A binder for this site on acylphosphatase has to cover greasy side chains, spread across a helix and the neighbouring strands, while accommodating the polar and charged groups around them. Burying hydrocarbon is generally favourable, but burying a polar group without a partner is costly.

Target sequence: MFDFLSKKDRTPPALPQGTERRRYIITGQVQGVGFRYRARYAAQTLDLTGWVQNEDDGSVTLEVQGDPDKFISLFAMIQKSDYIQITGIRSKNIPPDPWERGFSVKGY

Starting nanobody: QVQLQESGGGLVQAGGSLRLSCAASGNIASLSYVGWYRQAPGKEREFVAAILQKGLTLYADSVKGRFTISRDNAKNTVYLQMNSLKPEDTAVYYCASDDGSYWGQGTQVTVSS

Here is the predicted structure of the unmutated complex.
């Protein structure tokens, strides 16, 4: 009886047409220089979802989802730091996640 | 107000090369980035390559290793060197900056097999 709303009838929101998800592996002077904090701020400003994580080999993994035209702007915002020096990027498109809600920093 | 003008398109056989130019009316080095995009008939516009203000370059996976973006600040121009061209590279190529605030008219690239 009290269960008429207990199941979370969670239909994923329809993702806007053209939504892409991309995983980036980023090398350079990218750890300990505020990269993850800047990435989160840039993603929130650009209405992108995803996550960022430092890797043990010194690289950063960044997944972003949203309007792919905004992905360049994300890097432009991150690169404004004089302390961040990106020397290499590898990327791969991956399936979008319609349940993702924000942008998070992983590894804490 | 910066205006962008594409040039260098044309007809080329598969395996060939072509260099596109994106000439700016103002100081191109002041733009946050300059990007190349392309649109084939019946398809959505797709990202090709970008060069950011501090020189970082980004490429779509489909063109990595074949295309090179560069900038010559003295000539106020960004170039897209396209090597090993394939028929699927056939499209109208556009340069743009500042989240699409500045768009050129486009230049046609046609790659014949």
């Amino acid at each position: 009886m009290f269960d008429f709303l207990s199941k979370k009838d969670r239909t994923p929101p329809a993702l806007p047409q053209g939504t892409e998800r991309r995983r980036y592996i980023i090398t350079g002077q990218v750890q300990g220089v505020g990269f993850r904090y800047r990435a989160r701020y840039a993603a929130q400003t650009l209405d992108l979802t995803g996550w960022v994580q430092n890797e043990d080999d010194g690289s950063v993994t960044l997944e972003v989802q949203g309007d792919p035209d905004k992905f360049i702007s994300l890097f432009a915002m991150i690169q404004k730091s004089d302390y961040i020096q990106i020397t290499g990027i590898r990327s791969k498109n991956i399936p979008p996640d319609p349940w993702e809600r924000g942008f998070s920093v992983k590894g804490y | 107000q910066v205006q962008l003008q594409e040039s260098g398109g044309g007809l080329v056989q598969a395996g060939g090369s072509l260099r596109l130019s994106c000439a700016a009316s103002g100081n191109i080095a002041s733009l946050s980035y300059v990007g190349w995009y392309r649109q084939a008939p019946g398809k959505e516009r797709e990202f090709v390559a970008a060069i950011l203000q501090k020189g970082l370059t980004l490429y779509a996976d489909s063109v990595k290793g074949r295309f090179t973006i560069s900038r010559d600040n003295a000539k106020n121009t960004v170039y897209l060197q396209m090597n090993s061209l394939k028929p699927e590279d056939t499209a109208v190529y556009y340069c743009a900056s500042d989240d699409g605030s500045y768009w050129g008219q486009g230049t046609q690239v046609t790659v014949s097999s």

Residues are numbered sequentially along each chain, not by an antibody scheme. Every structure and binding effect described here was predicted by computation, not measured.

The starting nanobody used Tyr33 in CDR1, framework Phe47 and much of CDR2 to cover the target's Ile72, Phe75 and their neighbours. A script chose the edits, applying each set to the current lead.

## Design 1: the CDR2 turn

The edits were Lys54Ser + Gly55Leu + Tyr59Asn. Lys54 had hydrogen-bonded to the target backbone at Gln79 and Lys80 and formed a salt bridge with Asp82. Gly55 had no stable contact, and Tyr59 grazed target Ser91.

This design scored below the start and was dropped. It had no reliable pose, though serine plausibly lacked lysine's reach and charge.

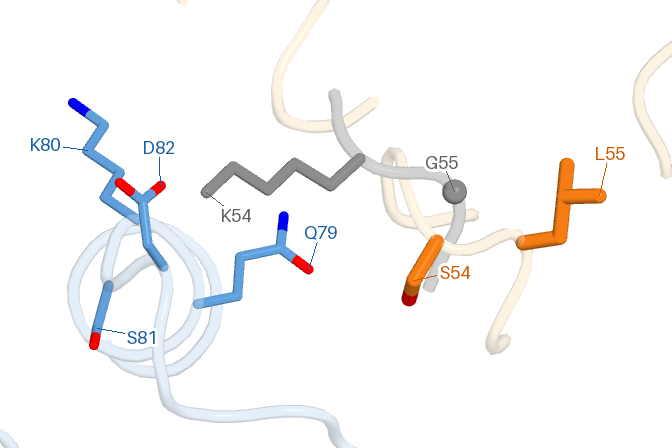
Lys54Ser + Gly55Leu near target Gln79, Lys80 and Asp82, with old side chains gray, new ones orange and target residues blue. The close-ups each come from a single predicted structure, whose polar contacts are dashed; only those that persist from model to model count as bonds in the text.

## Design 2: moving a tyrosine

In Tyr33Leu + Gly55Ser + Leu58Tyr, the old Tyr33 had rested on target Ile72, Leu58 on Ile72 and Phe75, and Gly55 on nothing consistently.

Predicted affinity fell sharply. No dependable pose emerged, but removing one ring and adding another may have spoiled the fit around Ile72.

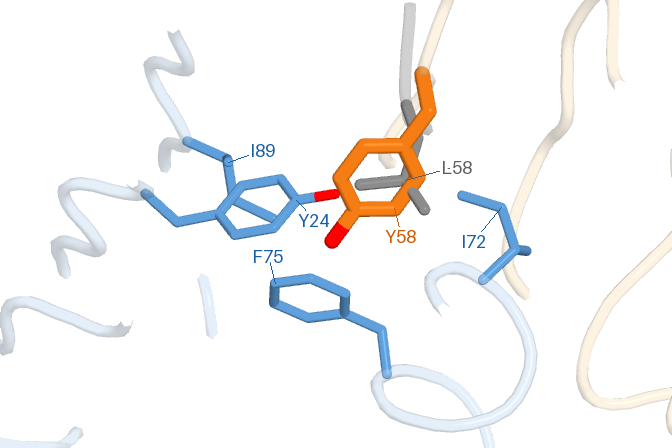
Leu58Tyr beside target Tyr24, Ile72, Phe75 and Ile89.

## Design 3: position 58 and CDR3

Leu58Met + Asp98Glu + Ser101Lys changed the leucine lying against target Ile72 and Phe75, plus two CDR3 residues without steady contacts.

The result was superior by the score and became the current lead. Met58 kept both partners and added target Tyr24 and Ile89, while the CDR3 pair still made no lasting contact. A longer, flexible side chain probably suited this patch, although methionine's share was not isolated.

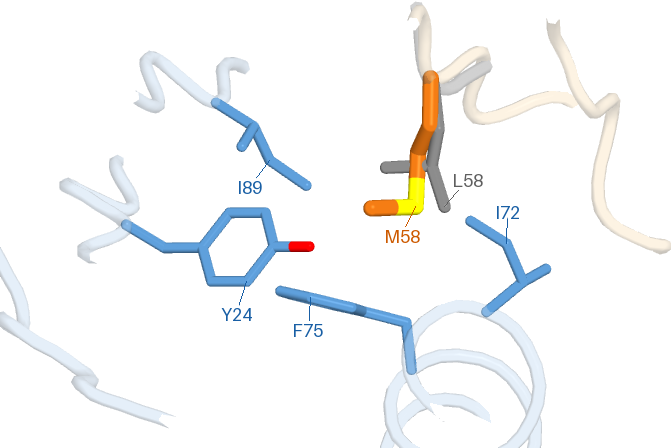
Leu58Met among target Tyr24, Ile72, Phe75 and Ile89.

## Design 4: positions 33 and 58

Tyr33Phe + Met58Gly removed the hydroxyl from the ring on target Ile72 and the whole side chain spanning Tyr24, Ile72, Phe75 and Ile89.

It was expected to be a much weaker binder. The model could not place it confidently; glycine likely left the hydrophobic patch uncovered.

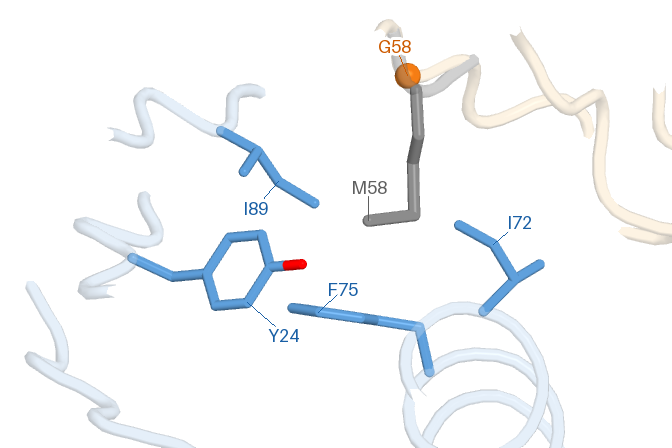
Met58Gly, laid onto the earlier pose, near target Tyr24, Ile72, Phe75 and Ile89.

## Design 5: exchanging glycines

Gly55Asn + Asp99Gly altered one position in CDR2 and one in CDR3, neither in steady contact with the target.

Predicted affinity rose greatly, making this the current lead. Neither new residue held a contact, yet Leu52 gained target Ile72, Gln53 gained a backbone hydrogen bond with target Gln79, and Lys54 bonded to the target's Ile84 backbone. The edits may have acted indirectly, by letting the loops settle differently.

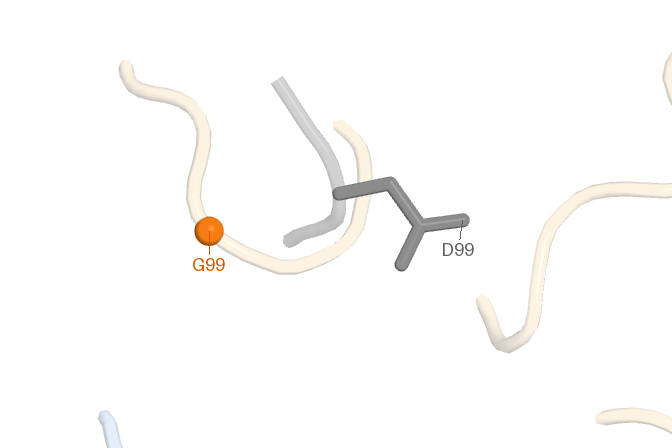
Asp99Gly, with the old binder laid onto the new pose and no target residue close enough to draw.

## Design 6: positions 32 and 56

Next came Ser32Asn + Leu56Gly. Ser32 had brushed target Ala76, while Leu56 lay against Gln79, Ile86 and Ile89.

The design scored far below the current lead. The pose shifted, Gly56 only skimmed the target, and Leu52 lost Ile72 and Ala76. New polar contacts, including a backbone hydrogen bond between Asn32 and target Gln79, apparently could not replace the lost packing.

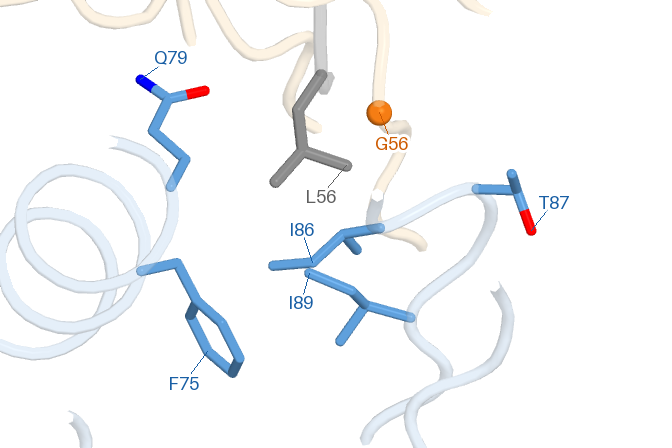
Leu56Gly near target Gln79, Ile86 and Ile89.

## Design 7: two hydrophobic substitutions

Ala50Phe + Lys54Leu + Glu98Ser replaced two residues lightly touching target Ile72 and Ser73, respectively, at positions 50 and 98. Lys54 had bonded to the target backbone at Gln79, Ser81 and Ile84.

It was far inferior by the score, with no trustworthy pose. Leucine's side chain cannot donate hydrogen bonds, and phenylalanine may have crowded Ile72.

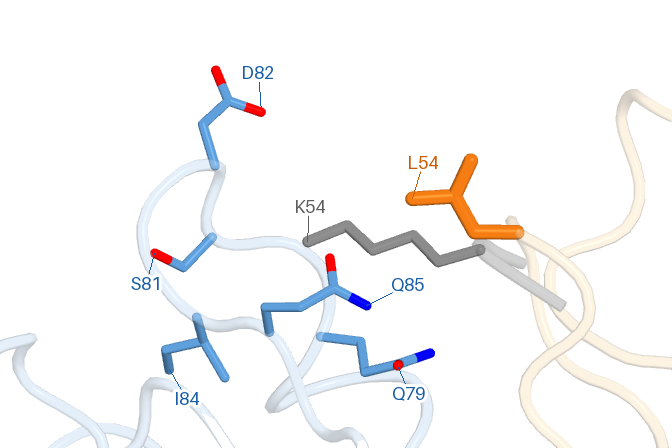
Lys54Leu, laid onto the earlier pose, near target Gln79, Ser81 and Ile84.

## Design 8: beside the helix

Before Tyr33Phe + Leu52Asn, Tyr33 had packed against target Ile72 and Ser73 and hydrogen-bonded to the latter. Leu52 had covered Ile72, Phe75 and Ala76.

Predicted affinity fell steeply, and the pose was uncertain. The missing hydroxyl or a polar amide facing hydrocarbon could each have been responsible.

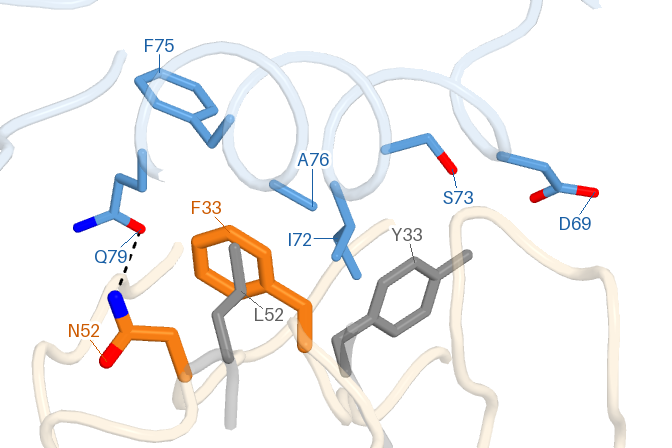
Tyr33Phe + Leu52Asn against target Ile72, Ser73, Phe75 and Ala76.

## Design 9: two serines

Tyr33Ser + Glu98Ser shortened the ring residue on target Ile72 and Ser73, and the glutamate grazing Ser73.

This variant scored far below the current lead. Ser33 hardly reached Ile72, Ser98 still grazed Ser73, and framework Asp61 lost its salt bridge with target Arg22. Losing tyrosine's packing and hydrogen bond was the likeliest cause.

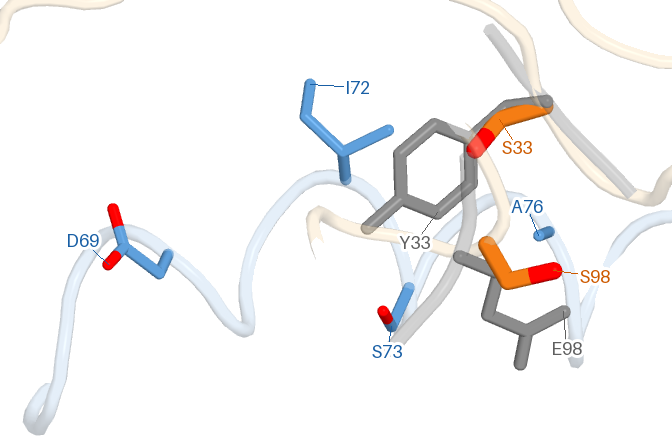
Tyr33Ser + Glu98Ser near target Ile72 and Ser73.

## Design 10: positions 32, 50 and 52

The edits were Ser32His + Ala50Ser + Leu52Ala. Ser32 and Ala50 had just touched target Ala76 and Ile72, respectively; Leu52 had covered both, plus Phe75.

A much weaker binder was expected. Although no firm pose was found, alanine was probably too short to stand in for leucine.

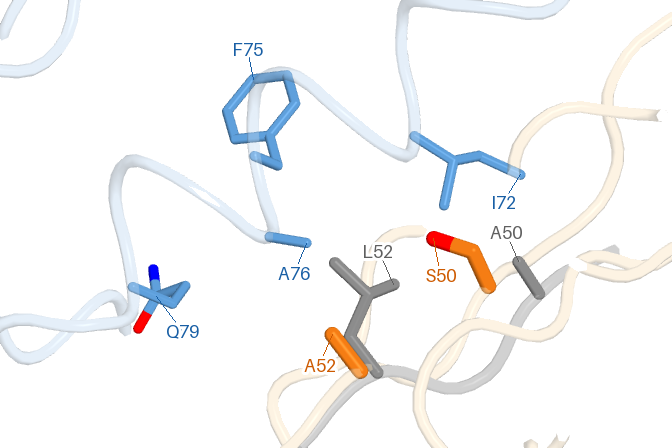
Leu52Ala + Ala50Ser near target Ile72, Phe75 and Ala76.

## Design 11: aliphatic swaps

Ser32Asn + Leu56Ile + Met58Leu changed the serine near target Ala76, the leucine on Gln79, Ile86 and Ile89, and the methionine on Tyr24, Ile72 and Phe75.

Predicted affinity dropped a long way. Ile56 retained only Ile86, Leu58 traded Tyr24 for Ile89, and the contacts gained in design 5 disappeared. Asn32 bonded with target Gln79 and Lys54 paired with Asp82, but shape seemed to matter more, even among similarly greasy residues.

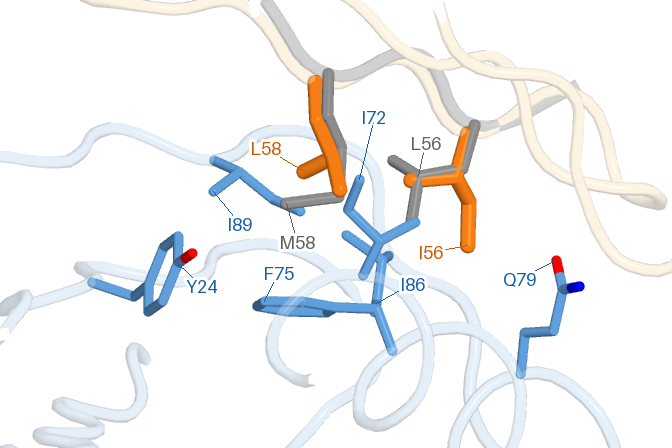
Met58Leu + Leu56Ile among target Tyr24, Phe75, Ile86 and Ile89.

## Design 12: three reversions

Asn55Gly + Glu98Asp + Gly99Asp restored three starting residues. Of those replaced, only Glu98 had touched the target, faintly, at Ser73.

The design was inferior by the score. Asp99 hydrogen-bonded to target Ser73, but the three contacts gained in design 5 vanished, supporting an indirect role for positions 55 and 99.

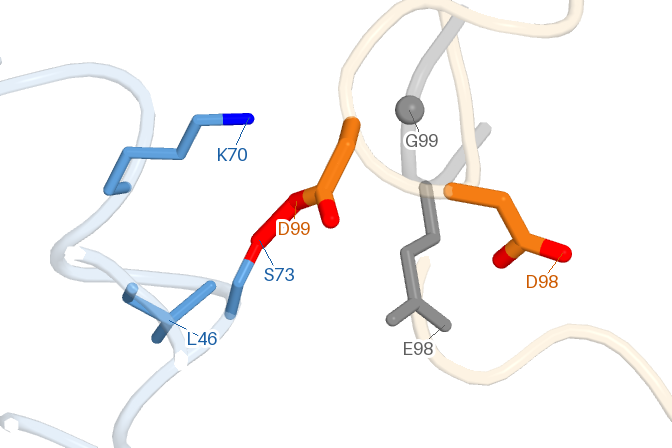
Gly99Asp + Glu98Asp near target Lys70 and Ser73.

## Design 13: two aspartates

Ser32Asp + Leu52Asp put negative charges where serine had brushed target Ala76 and leucine had covered Ile72, Phe75 and Ala76.

It scored far below the current lead and lacked a convincing pose. Burying a carboxylate against those nonpolar residues would probably have been costly.

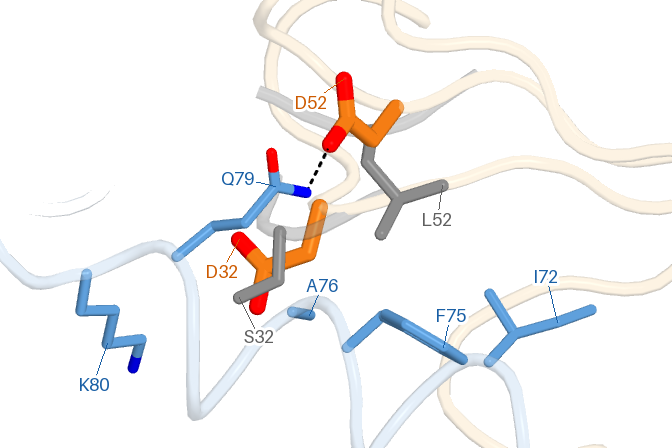
Leu52Asp + Ser32Asp near target Ile72, Phe75 and Ala76.

## Design 14: larger side chains

Ser32Thr + Leu52Met + Leu56Phe changed the serine beside target Ala76 and both leucines, which together spanned the target from Ile72 to Ile89.

Predicted affinity fell heavily. Thr32 packed against Ala76, but Met52 exchanged Ile72 for Gln79, Phe56 lost Gln79, and Gln53 lost its hydrogen bond. Hydrophobicity alone was apparently insufficient without the right shape.

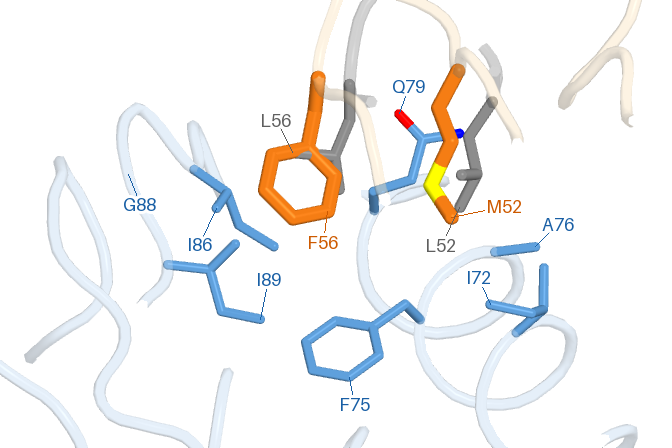
Leu52Met + Leu56Phe near target Ile72, Phe75, Gln79 and Ile86.

## Design 15: positions 33 and 56

Tyr33Gln + Leu56Ile replaced the ring on target Ile72 and Ser73, and the leucine on Gln79, Ile86 and Ile89.

The variant was far inferior by the score. Its pose was unresolved, but glutamine lacks tyrosine's flat face, and isoleucine had covered less in design 11.

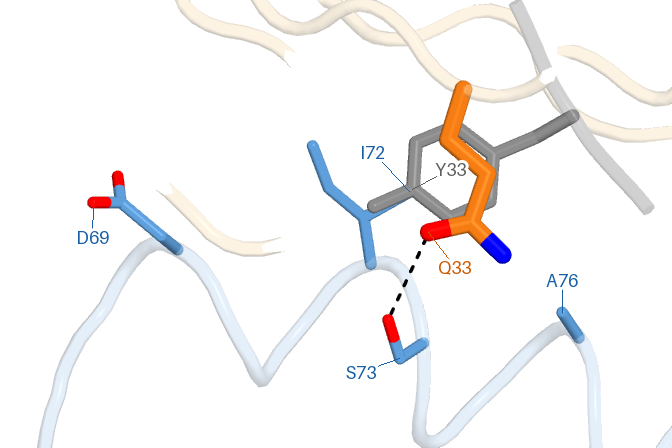
Tyr33Gln near target Ile72 and Ser73.

## Design 16: relocating aromatic rings

Tyr33Leu + Leu52Phe + Glu98Trp altered both residues flanking target Ile72, along with the glutamate grazing Ser73.

It was expected to be a far weaker binder, and no reliable pose appeared. Leucine could not supply tyrosine's hydrogen bond, and the new rings may have been too bulky.

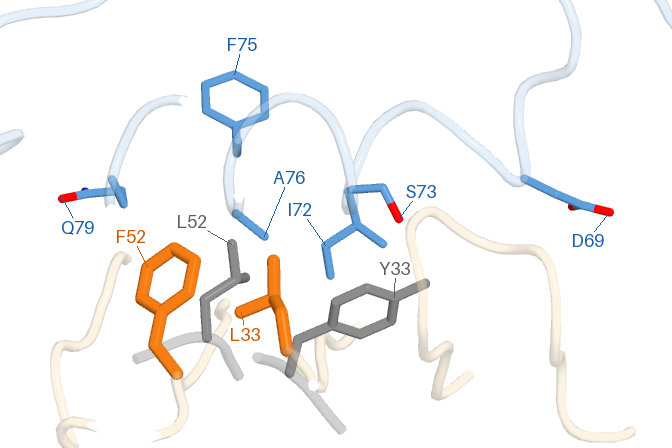
Leu52Phe + Tyr33Leu near target Ile72, Ser73, Phe75 and Ala76.

## What the predictions favor

Design 5 was the best overall, scoring far above the start with a confidently modelled interface. It carried Gly55Asn + Leu58Met + Asp98Glu + Asp99Gly + Ser101Lys.

Final nanobody: QVQLQESGGGLVQAGGSLRLSCAASGNIASLSYVGWYRQAPGKEREFVAAILQKNLTMYADSVKGRFTISRDNAKNTVYLQMNSLKPEDTAVYYCASEGGKYWGQGTQVTVSS

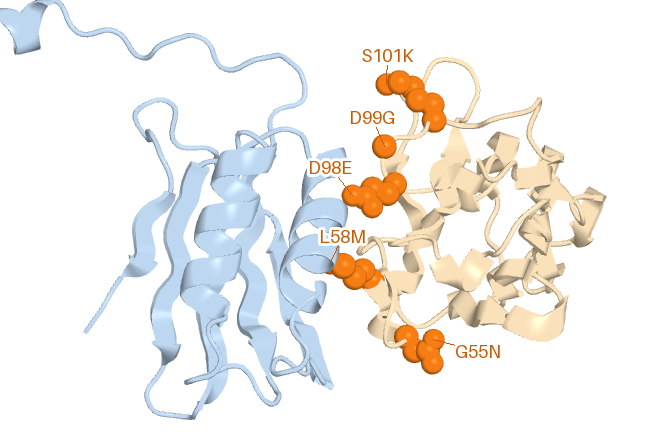
The final complex, with the target pale blue, the binder pale orange and side chains that differ from the start as orange spheres.

The predictions favor closely fitted hydrophobic cover: binder Leu52 on target Ile72, Phe75 and Ala76; Leu56 on Gln79, Ile86 and Ile89; and flexible Met58 reaching Tyr24. Binder Tyr33 supplied a ring for Ile72, which framework Phe47 also touched, and a hydrogen bond for Ser73.

At the edges, they favor a long donor such as binder Lys54 for the target backbone at Gln79, Ser81 and Ile84, with Asp61 opposite target Arg22. Asn55 and Gly99 seem worth keeping together despite lacking steady contacts.

Because edits came in groups, individual preferences remain inferences. Still, the predictions argue against replacing Tyr33 or Lys54, shrinking or reshaping the two leucines, putting polar groups at position 52, or giving up packing for an extra hydrogen bond or salt bridge.